Fitting a nanobody to ribosomal protein bS6

An exposed beta sheet poses an awkward chemical problem. Its hydrophobic side chains lie close to charged ones, so a binder has to cover the greasy parts without cutting polar groups off from water and leaving them unpaired. The site here is such a surface, with its bordering loops and a little of a helix, on small ribosomal subunit protein bS6 from a Halanaerobiaceae bacterium. The binder is a nanobody of 112 residues. All the structures and binding effects below are computed, and however reasonable they look, none has been measured.

Target sequence: MTRLYETAFVLRPDLEEEARDALLERIKGIITDNQGEIVEVDVWGNKKLAYEINKYDTGFYVIMTFKGGTALVKELERNFRILDGVLRSLVINKEG

Starting nanobody: EVQLVESGGGLVQAGGSLRLSCVASGIRVIENGLAWYRQPPGNERDWVATIMGTYIRYADSVKGRFTVSRDNAKNTLYLQMNSLEPEDTATYYCWDYDTDIWGQGTLVTVSS

The predicted pose of the binder on its target:
């Protein structure tokens, strides 16, 4: 069953632009490689954090809207836990 | 051990307001991605709201009426519910994205 999801994730603010772009393409690839369709990518950029995360007081926010199944969501969540440079992440099922 | 405890539910008239609390231990609410869900009687749990840092999202059915917030000193997640409708009647749960831990829920009944 394909549903609409939104993922929000926070990247290290000190990543070089090339490394950040590669990480973003890696995350997009997880979605497309697992039968997903990217609907929108909304890059918020650096935002001041209310408190530090691993000594960072800013984080680079990215919001992606995509369609996919629960297997894709689990794989995406698994990768967020192991990818270097991802400070925080979550996935919302927009349909329920 | 992670625990989430909801409170603040009760009986309220349509058009009224309630503020729900979710007191956490074992995690820090200001650091984690957290959500409110609700389960209407006889139905499945529905997503209500999510907060992670400056990222905040609401279900379409509650936008403009519900506000999520946090208090670091009390390690508490809040849900301010205004302009309540009978359709908002449900058991409300808080949930932590990182640990997949749910609270026990607090019942909200909105009378017409």
């Amino acid at each position: 069953m394909t549903r609409l999801y939104e993922t929000a994730f926070v990247l290290r603010p000190d990543l070089e632009e090339e490394a950040r772009d590669a990480l973003l393409e890696r995350i997009k690839g997880i979605i497309t490689d697992n039968q997903g369709e990217i609907v929108e990518v909304d890059v918020w950029g650096n935002k001041k954090l209310a408190y530090e995360i691993n000594k960072y007081d800013t984080g680079f926010y990215v919001i992606m809207t995509f369609k996919g199944g629960t297997a894709l969501v689990k794989e995406l969540e698994r990768n967020f836990r192991i990818l270097d440079g991802v400070l925080r992440s979550l996935v919302i099922n927009k349909e329920g | 051990e992670v625990q989430l405890v909801e409170s603040g539910g009760g009986l309220v008239q349509a058009g009224g307001s309630l503020r729900l609390s979710c007191v956490a231990s074992g995690i820090r609410v200001i650091e984690n991605g957290l959500a409110w869900y609700r389960q209407p009687p006889g139905n499945e749990r529905d997503w209500v709201a999510t907060i992670m840092g400056t990222y905040i999202r609401y279900a379409d059915s509650v936008k403009g009426r519900f506000t999520v917030s946090r208090d670091n000193a009390k390690n508490t997640l809040y849900l301010q519910m205004n302009s309540l409708e009978p359709e908002d009647t449900a058991t409300y749960y808080c949930w932590d994205y990182d640990t997949d831990i749910w609270g026990q829920g607090t019942l909200v009944t909105v009378s017409s």

Residues are numbered sequentially along each chain, with no antibody numbering scheme. Each mutant is made from the current lead, the best design so far, and compared with it.

What does Y55R do? In the starting design, Y55 of the nanobody's CDR2 hydrogen-bonds to target E6 and lies against E6, A8, W44, Y61, I63, L90 and I92.

Prediction: affinity decreases sharply. The mutant cannot be placed reliably on the target, so its contacts are unknown. Arginine could in principle pair with E6, but its charge is probably a poor match for such a hydrophobic patch.

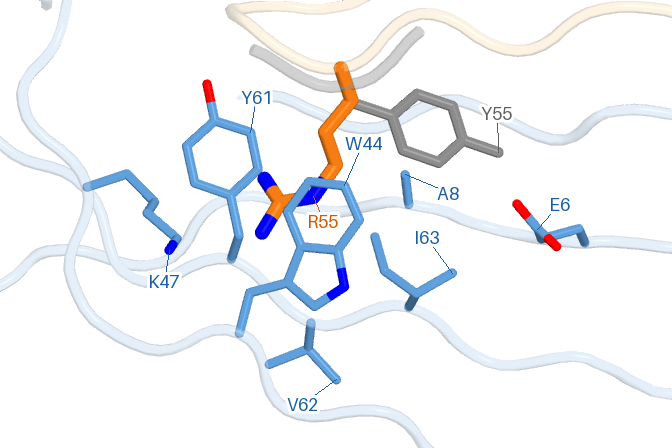
Y55R laid onto the earlier design's pose near target E6, W44, Y61 and I63, with the old side chain gray, the new one orange and target residues blue. The close-ups each come from a single predicted structure, whose polar contacts are dashed; the description keeps to bonds found in a majority of the models.

How does T50I/M52F/Y97Q fare? In CDR2, T50 touches target L90 and I92, and M52 touches A8, S89 and L90. Y97, in CDR3, rests on target L90.

Prediction: the combination is very harmful. I50 keeps only target I92, F52 adds V10 and R88, and Q97 trades L90 for a hydrogen bond to the S89 backbone. Reduced cover over L90 may matter, but no single change can be blamed.

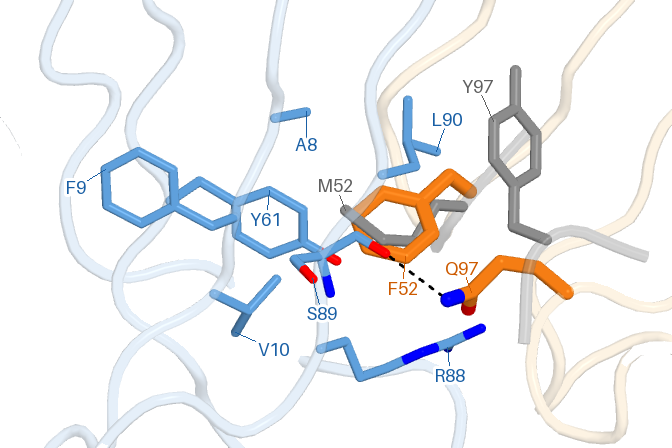
M52F and Y97Q with target A8, V10, R88, S89 and L90.

What about R57Y? This CDR2 arginine forms a salt bridge with target E6 and touches I92, but also sits near the like charge of K94.

Prediction: affinity is essentially unchanged. Y57 still touches target E6, and elsewhere nanobody Y97 gains a hydrogen bond to target E77. Losing the salt bridge may be offset by losing the repulsion. The lead keeps R57.

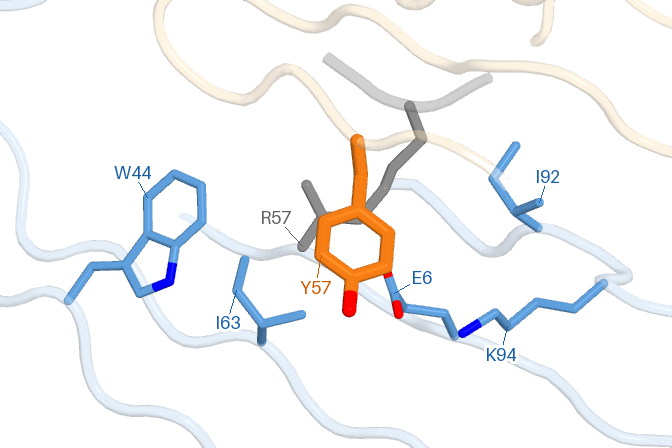
R57Y with target E6, I92 and K94.

What follows from T50L, which replaces the threonine lying against target L90 and I92?

Prediction: affinity decreases. L50 touches the same residues, but nanobody Y55 loses its packing against target E6, L90 and I92. The larger side chain may crowd its neighbor, though the harmless R57Y mutant loses those contacts too, so the explanation is uncertain.

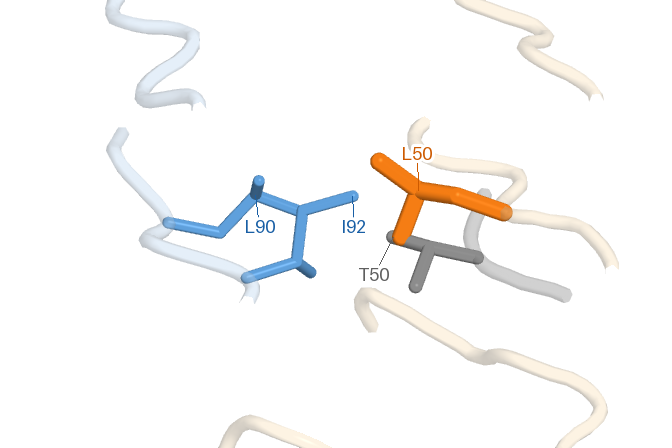
T50L with target L90 and I92.

How does Y97F compare? It removes only the hydroxyl from the ring that rests on target L90.

Prediction: the change is harmful. F97 touches target E77, L90 and V91, while nanobody Y55 and R57 lose I92. Phenylalanine cannot make the hydrogen bond to E77 that tyrosine shows in some models, which may explain the cost.

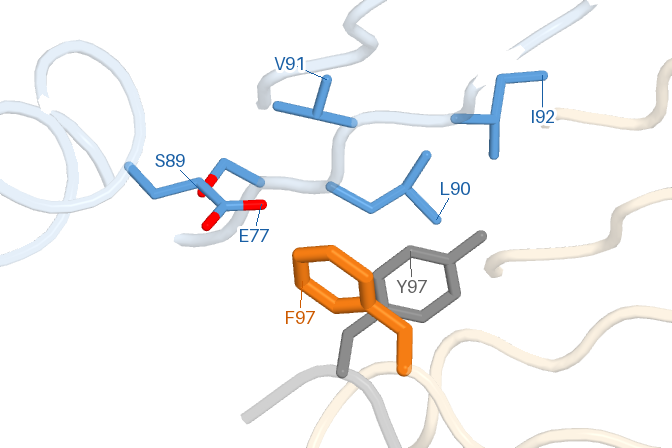
Y97F with target E77, L90 and V91.

And Y97P, which puts proline in place of that same tyrosine over target L90?

Prediction: affinity goes down. P97 still touches target L90, but nanobody Y55 loses I92. Proline lacks tyrosine's reach and hydroxyl, and it may also strain the CDR3 backbone.

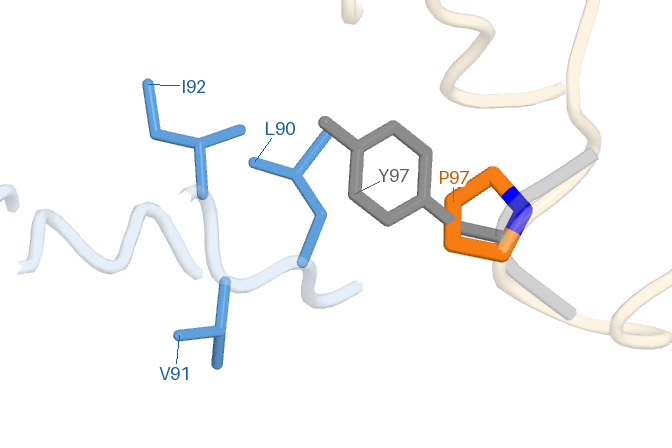
Y97P with target L90, V91 and I92.

What happens with I30N in CDR1, where the isoleucine leans on A50 and Y51 in a target loop?

Prediction: the change is harmless, with no clear gain. N30 keeps target Y51 and gives up A50, suggesting that this position need not be hydrophobic. The lead retains I30.

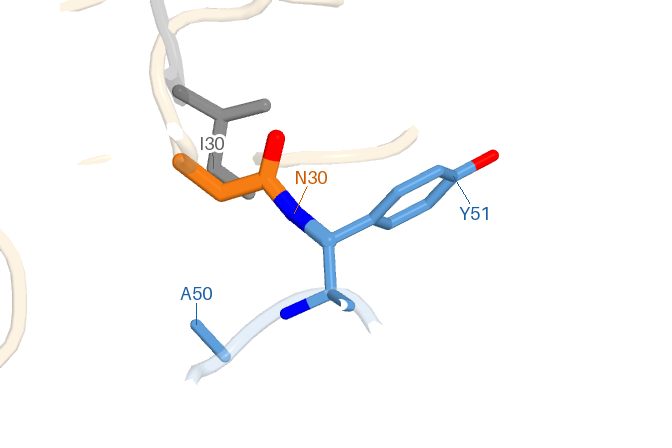
I30N with target A50 and Y51.

Where does Y97K leave things? The aromatic ring against target L90 becomes a flexible, positively charged chain.

Prediction: affinity falls. K97 touches target L90 and hydrogen-bonds to the S89 backbone, but forms no salt bridge with nearby E77. The new bond apparently does not make up for the tyrosine.

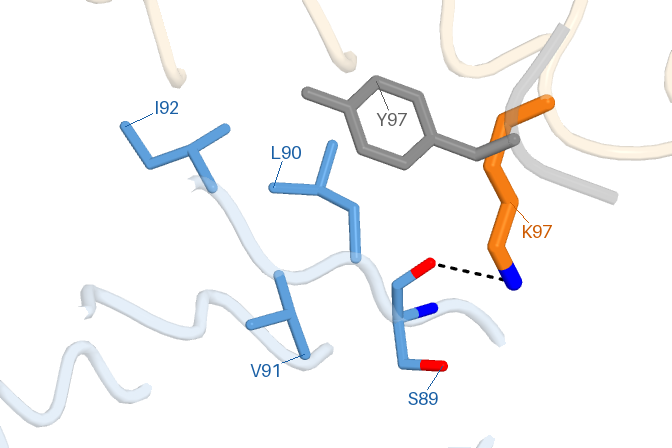
Y97K with target S89, L90 and V91.

What is the effect of Y55S? It keeps a hydroxyl but removes the ring that spans target A8, W44, Y61, I63, L90 and I92.

Prediction: the change is severely harmful, and the model finds no trustworthy binding arrangement. Serine is probably too short to fill the patch or reach target E6. Together with Y55R, this points to a need for uncharged bulk.

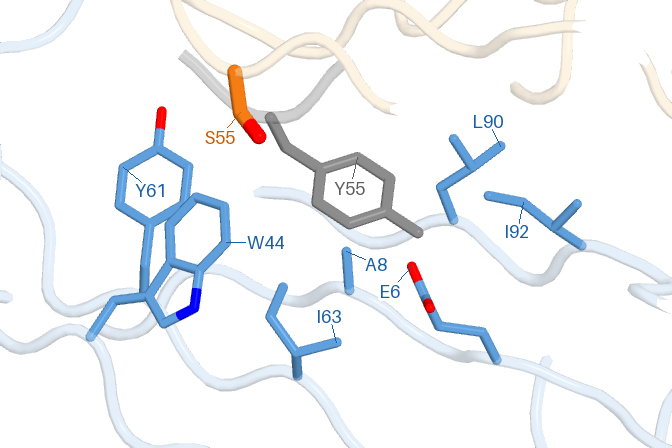
Y55S with target E6, A8, W44, Y61 and I63.

What does T54I bring? This CDR2 threonine only grazes target W44, K47, K48 and Y61.

Prediction: affinity increases, and the mutant becomes the current lead. I54 settles against target W44, K47 and Y61. Swapping a hydroxyl for more hydrocarbon plausibly suits the aromatic rings and the nonpolar stem of the lysine.

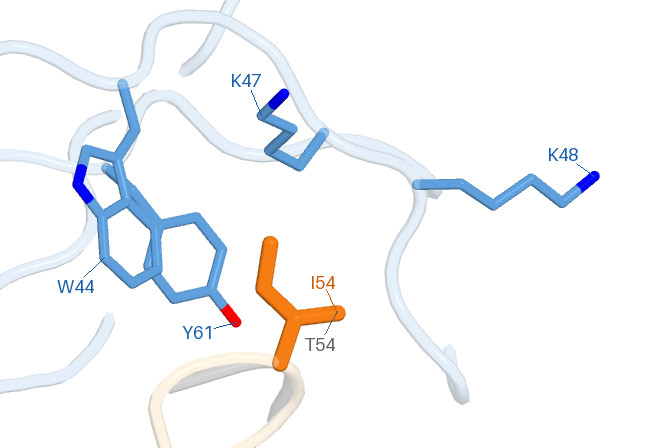
T54I with target W44, K47, K48 and Y61.

How does M52L play out? In the current lead, the methionine touches target A8, R88, S89 and L90.

Prediction: affinity stays about level. L52 keeps target R88 and L90, loses A8 and S89, and hydrogen-bonds to Y61 through its own backbone. A hydrophobic residue of similar size seems to serve equally well. M52 stays.

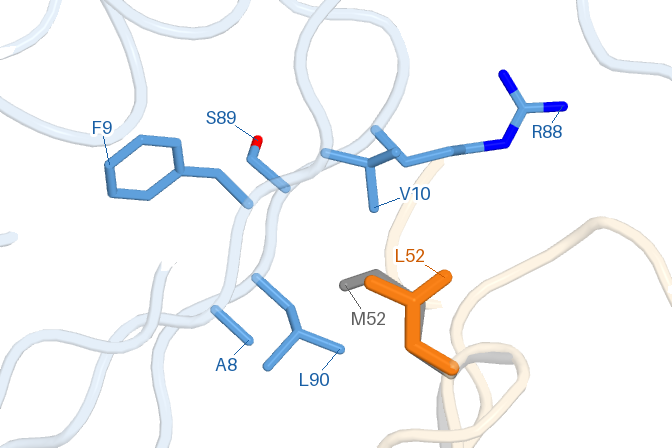
M52L with target A8, R88, S89 and L90.

What comes of G33S/R57Y/Y97R? G33 in CDR1 just brushes target L90, R57 pairs with target E6, and Y97 rests on L90.

Prediction: affinity drops steeply. S33 hydrogen-bonds to target R88, Y57 touches I92 and K94, and R97 touches L90 and bonds to the S89 backbone. Nanobody W47 loses its backbone hydrogen bond with target G96. Earlier mutants make position 97 a suspect, but these changes are not separated here.

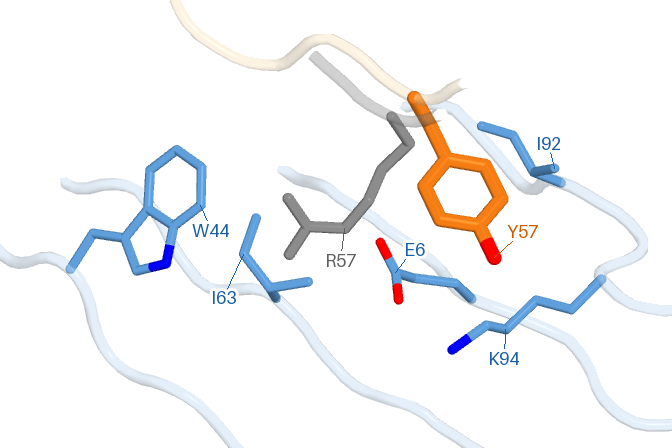
R57Y with target E6, I92 and K94.

What does Y97R do alone, replacing the tyrosine on target L90?

Prediction: it is strongly harmful. R97 makes only glancing contact with target E77, S89 and L90, and a new salt bridge between nanobody D98 and target R88 does not rescue it. This change could be enough to explain the previous result, probably because arginine settles poorly into the ring's space.

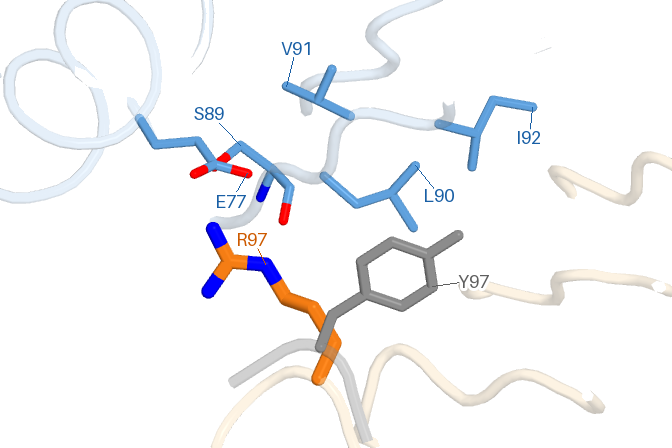
Y97R with target E77, S89 and L90.

How does the nanobody respond to G33L, at the glycine that skims target L90?

Prediction: affinity decreases greatly. L33 does contact target L90, but nanobody T50 loses L90 and M52 loses R88 and S89. The leucine seems to take up room that its neighbors need.

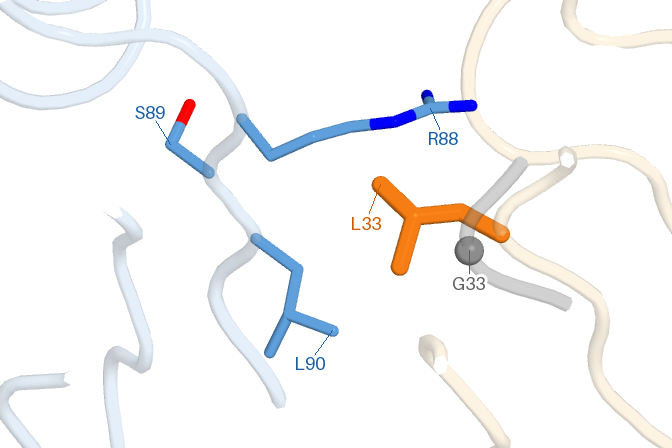
G33L with target R88, S89 and L90.

What about I30F/E31N/R57Y? In CDR1, I30 touches target A50 and Y51, while E31 lies against Y51 and hydrogen-bonds to R88 through its own backbone. R57 pairs with target E6.

Prediction: the set is very harmful. F30 keeps the old contacts, N31 trades target Y51 and R88 for I53, and Y57 hydrogen-bonds to K94. The backbone bond between nanobody W47 and target G96 disappears. R57Y was harmless on the starting design, so the CDR1 changes are plausible causes, though neither is isolated.

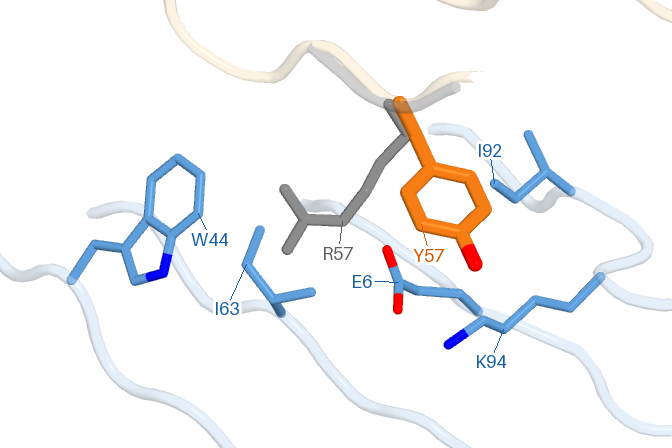
R57Y with target E6, I92 and K94.

What is the outcome of Y55M? Here the tyrosine hydrogen-bonds to target E6 and touches E6, A8, W44, Y61, I63 and I92.

Prediction: the change is helpful and joins T54I in the current lead. M55 has no bond to target E6 but keeps A8, W44, Y61 and I63. In the framework, Y37 gains a hydrogen bond to the target's N93 backbone, while W47 loses its bond to G96. Unlike arginine or serine, methionine offers uncharged, flexible bulk, which likely suits the patch. The contacts do not clearly explain its edge over tyrosine.

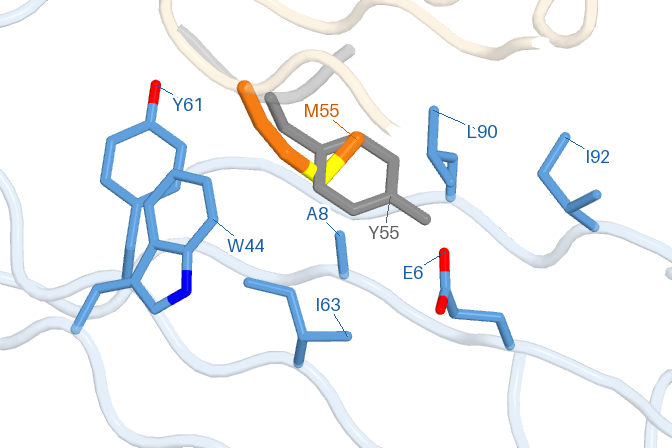
Y55M with target E6, A8, W44, Y61 and I63.

How does M52V fare, shortening the side chain that reaches target A8, R88, S89 and L90?

Prediction: affinity declines. V52 touches only target L90, while nanobody T50 loses L90 and I54 loses W44. Since leucine was tolerated, valine is probably too short.

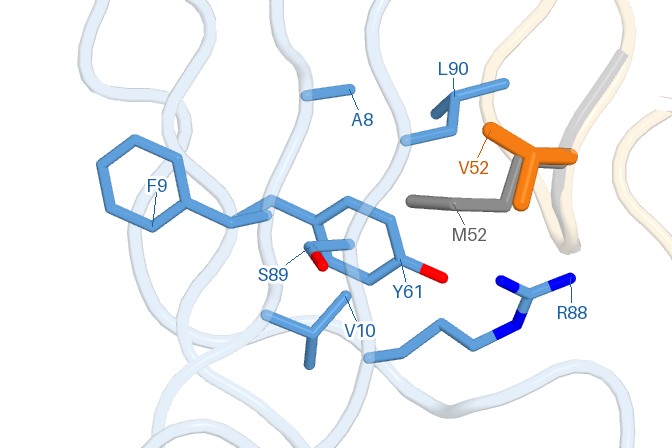
M52V with target A8, R88, S89 and L90.

What does Y97N do? In the current lead, Y97 hydrogen-bonds to target E77 and lies against E77, L90 and V91.

Prediction: affinity takes a large fall. N97 retains only target L90. Asparagine can form hydrogen bonds, but it appears too short to reach E77 or cover V91.

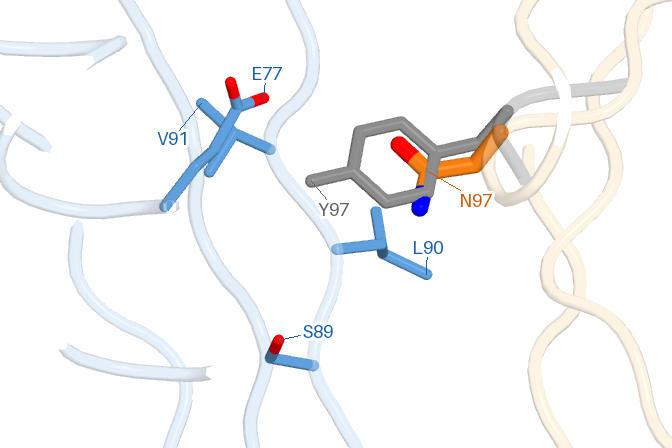
Y97N with target E77, L90 and V91.

What happens with I30V/G53D/M55Y? I30 touches target A50 and Y51, G53 in CDR2 has only faint contact with target A50 and Y61, and M55 lies against A8, W44, Y61 and I63.

Prediction: the combination is helpful and becomes the current lead. V30 keeps the old contacts. D53 nestles against target L49, A50 and Y61, hydrogen-bonding to Y61 and the A50 backbone. The restored Y55 bonds to target E6 again, and nanobody W47 regains its backbone bond with target G96. Aspartate filling an empty spot with polar partners is an attractive explanation, but no mutant tests it alone.

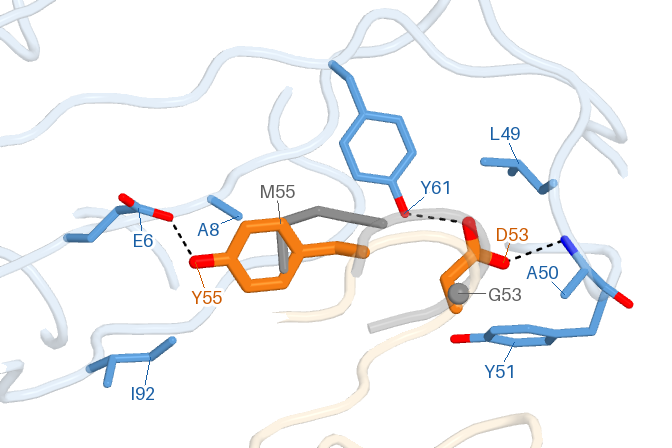
M55Y and G53D with target E6, A8, L49, A50 and Y61.

This last mutant is the best overall. It differs from the start by I30V/G53D/T54I, its predicted affinity is far higher, and its interface is modelled with confidence.

Final nanobody: EVQLVESGGGLVQAGGSLRLSCVASGIRVVENGLAWYRQPPGNERDWVATIMDIYIRYADSVKGRFTVSRDNAKNTLYLQMNSLEPEDTATYYCWDYDTDIWGQGTLVTVSS

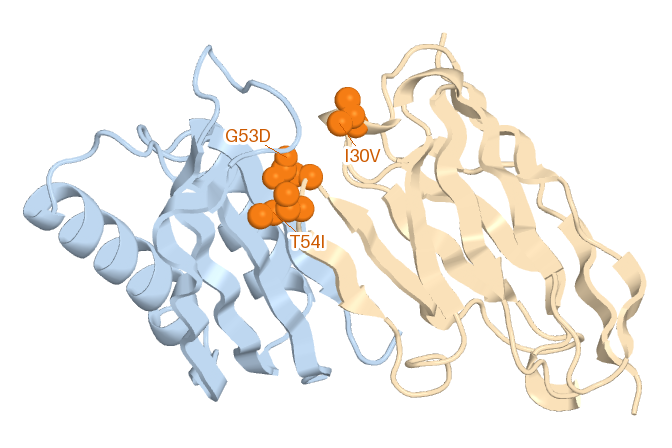
The final complex, with the target pale blue, the nanobody pale orange and side chains that differ from the start shown as orange spheres.

The predictions favor a binder that covers this sheet with hydrophobic side chains and meets its edges with hydrogen bonds. CDR2 carries much of the interface. Position 55 needs uncharged bulk, tyrosine or methionine, over target A8, W44 and I63. Isoleucine at 54 suits target W44, K47 and Y61, and position 52 needs the reach of methionine or leucine near target R88 and L90. Aspartate at 53 finds partners in target A50 and Y61, although its benefit is seen only alongside other changes.

In CDR3, the predictions favor tyrosine at 97 over every replacement tried, with its ring on target L90 and hydrogen bonds to E77 and the V91 backbone. Nanobody E31 and W47 hold the margins, at target Y51 and R88 on one side and I92, K94 and G96 on the other. Positions 30 and 57 appear more forgiving.

The changes to avoid, by these predictions, are arginine or serine at 55, valine at 52, leucine in place of the small residues at 33 and 50, and loss of the tyrosine at 97. A new contact is not enough by itself, since several mutants gain a hydrogen bond or salt bridge and still lose predicted affinity.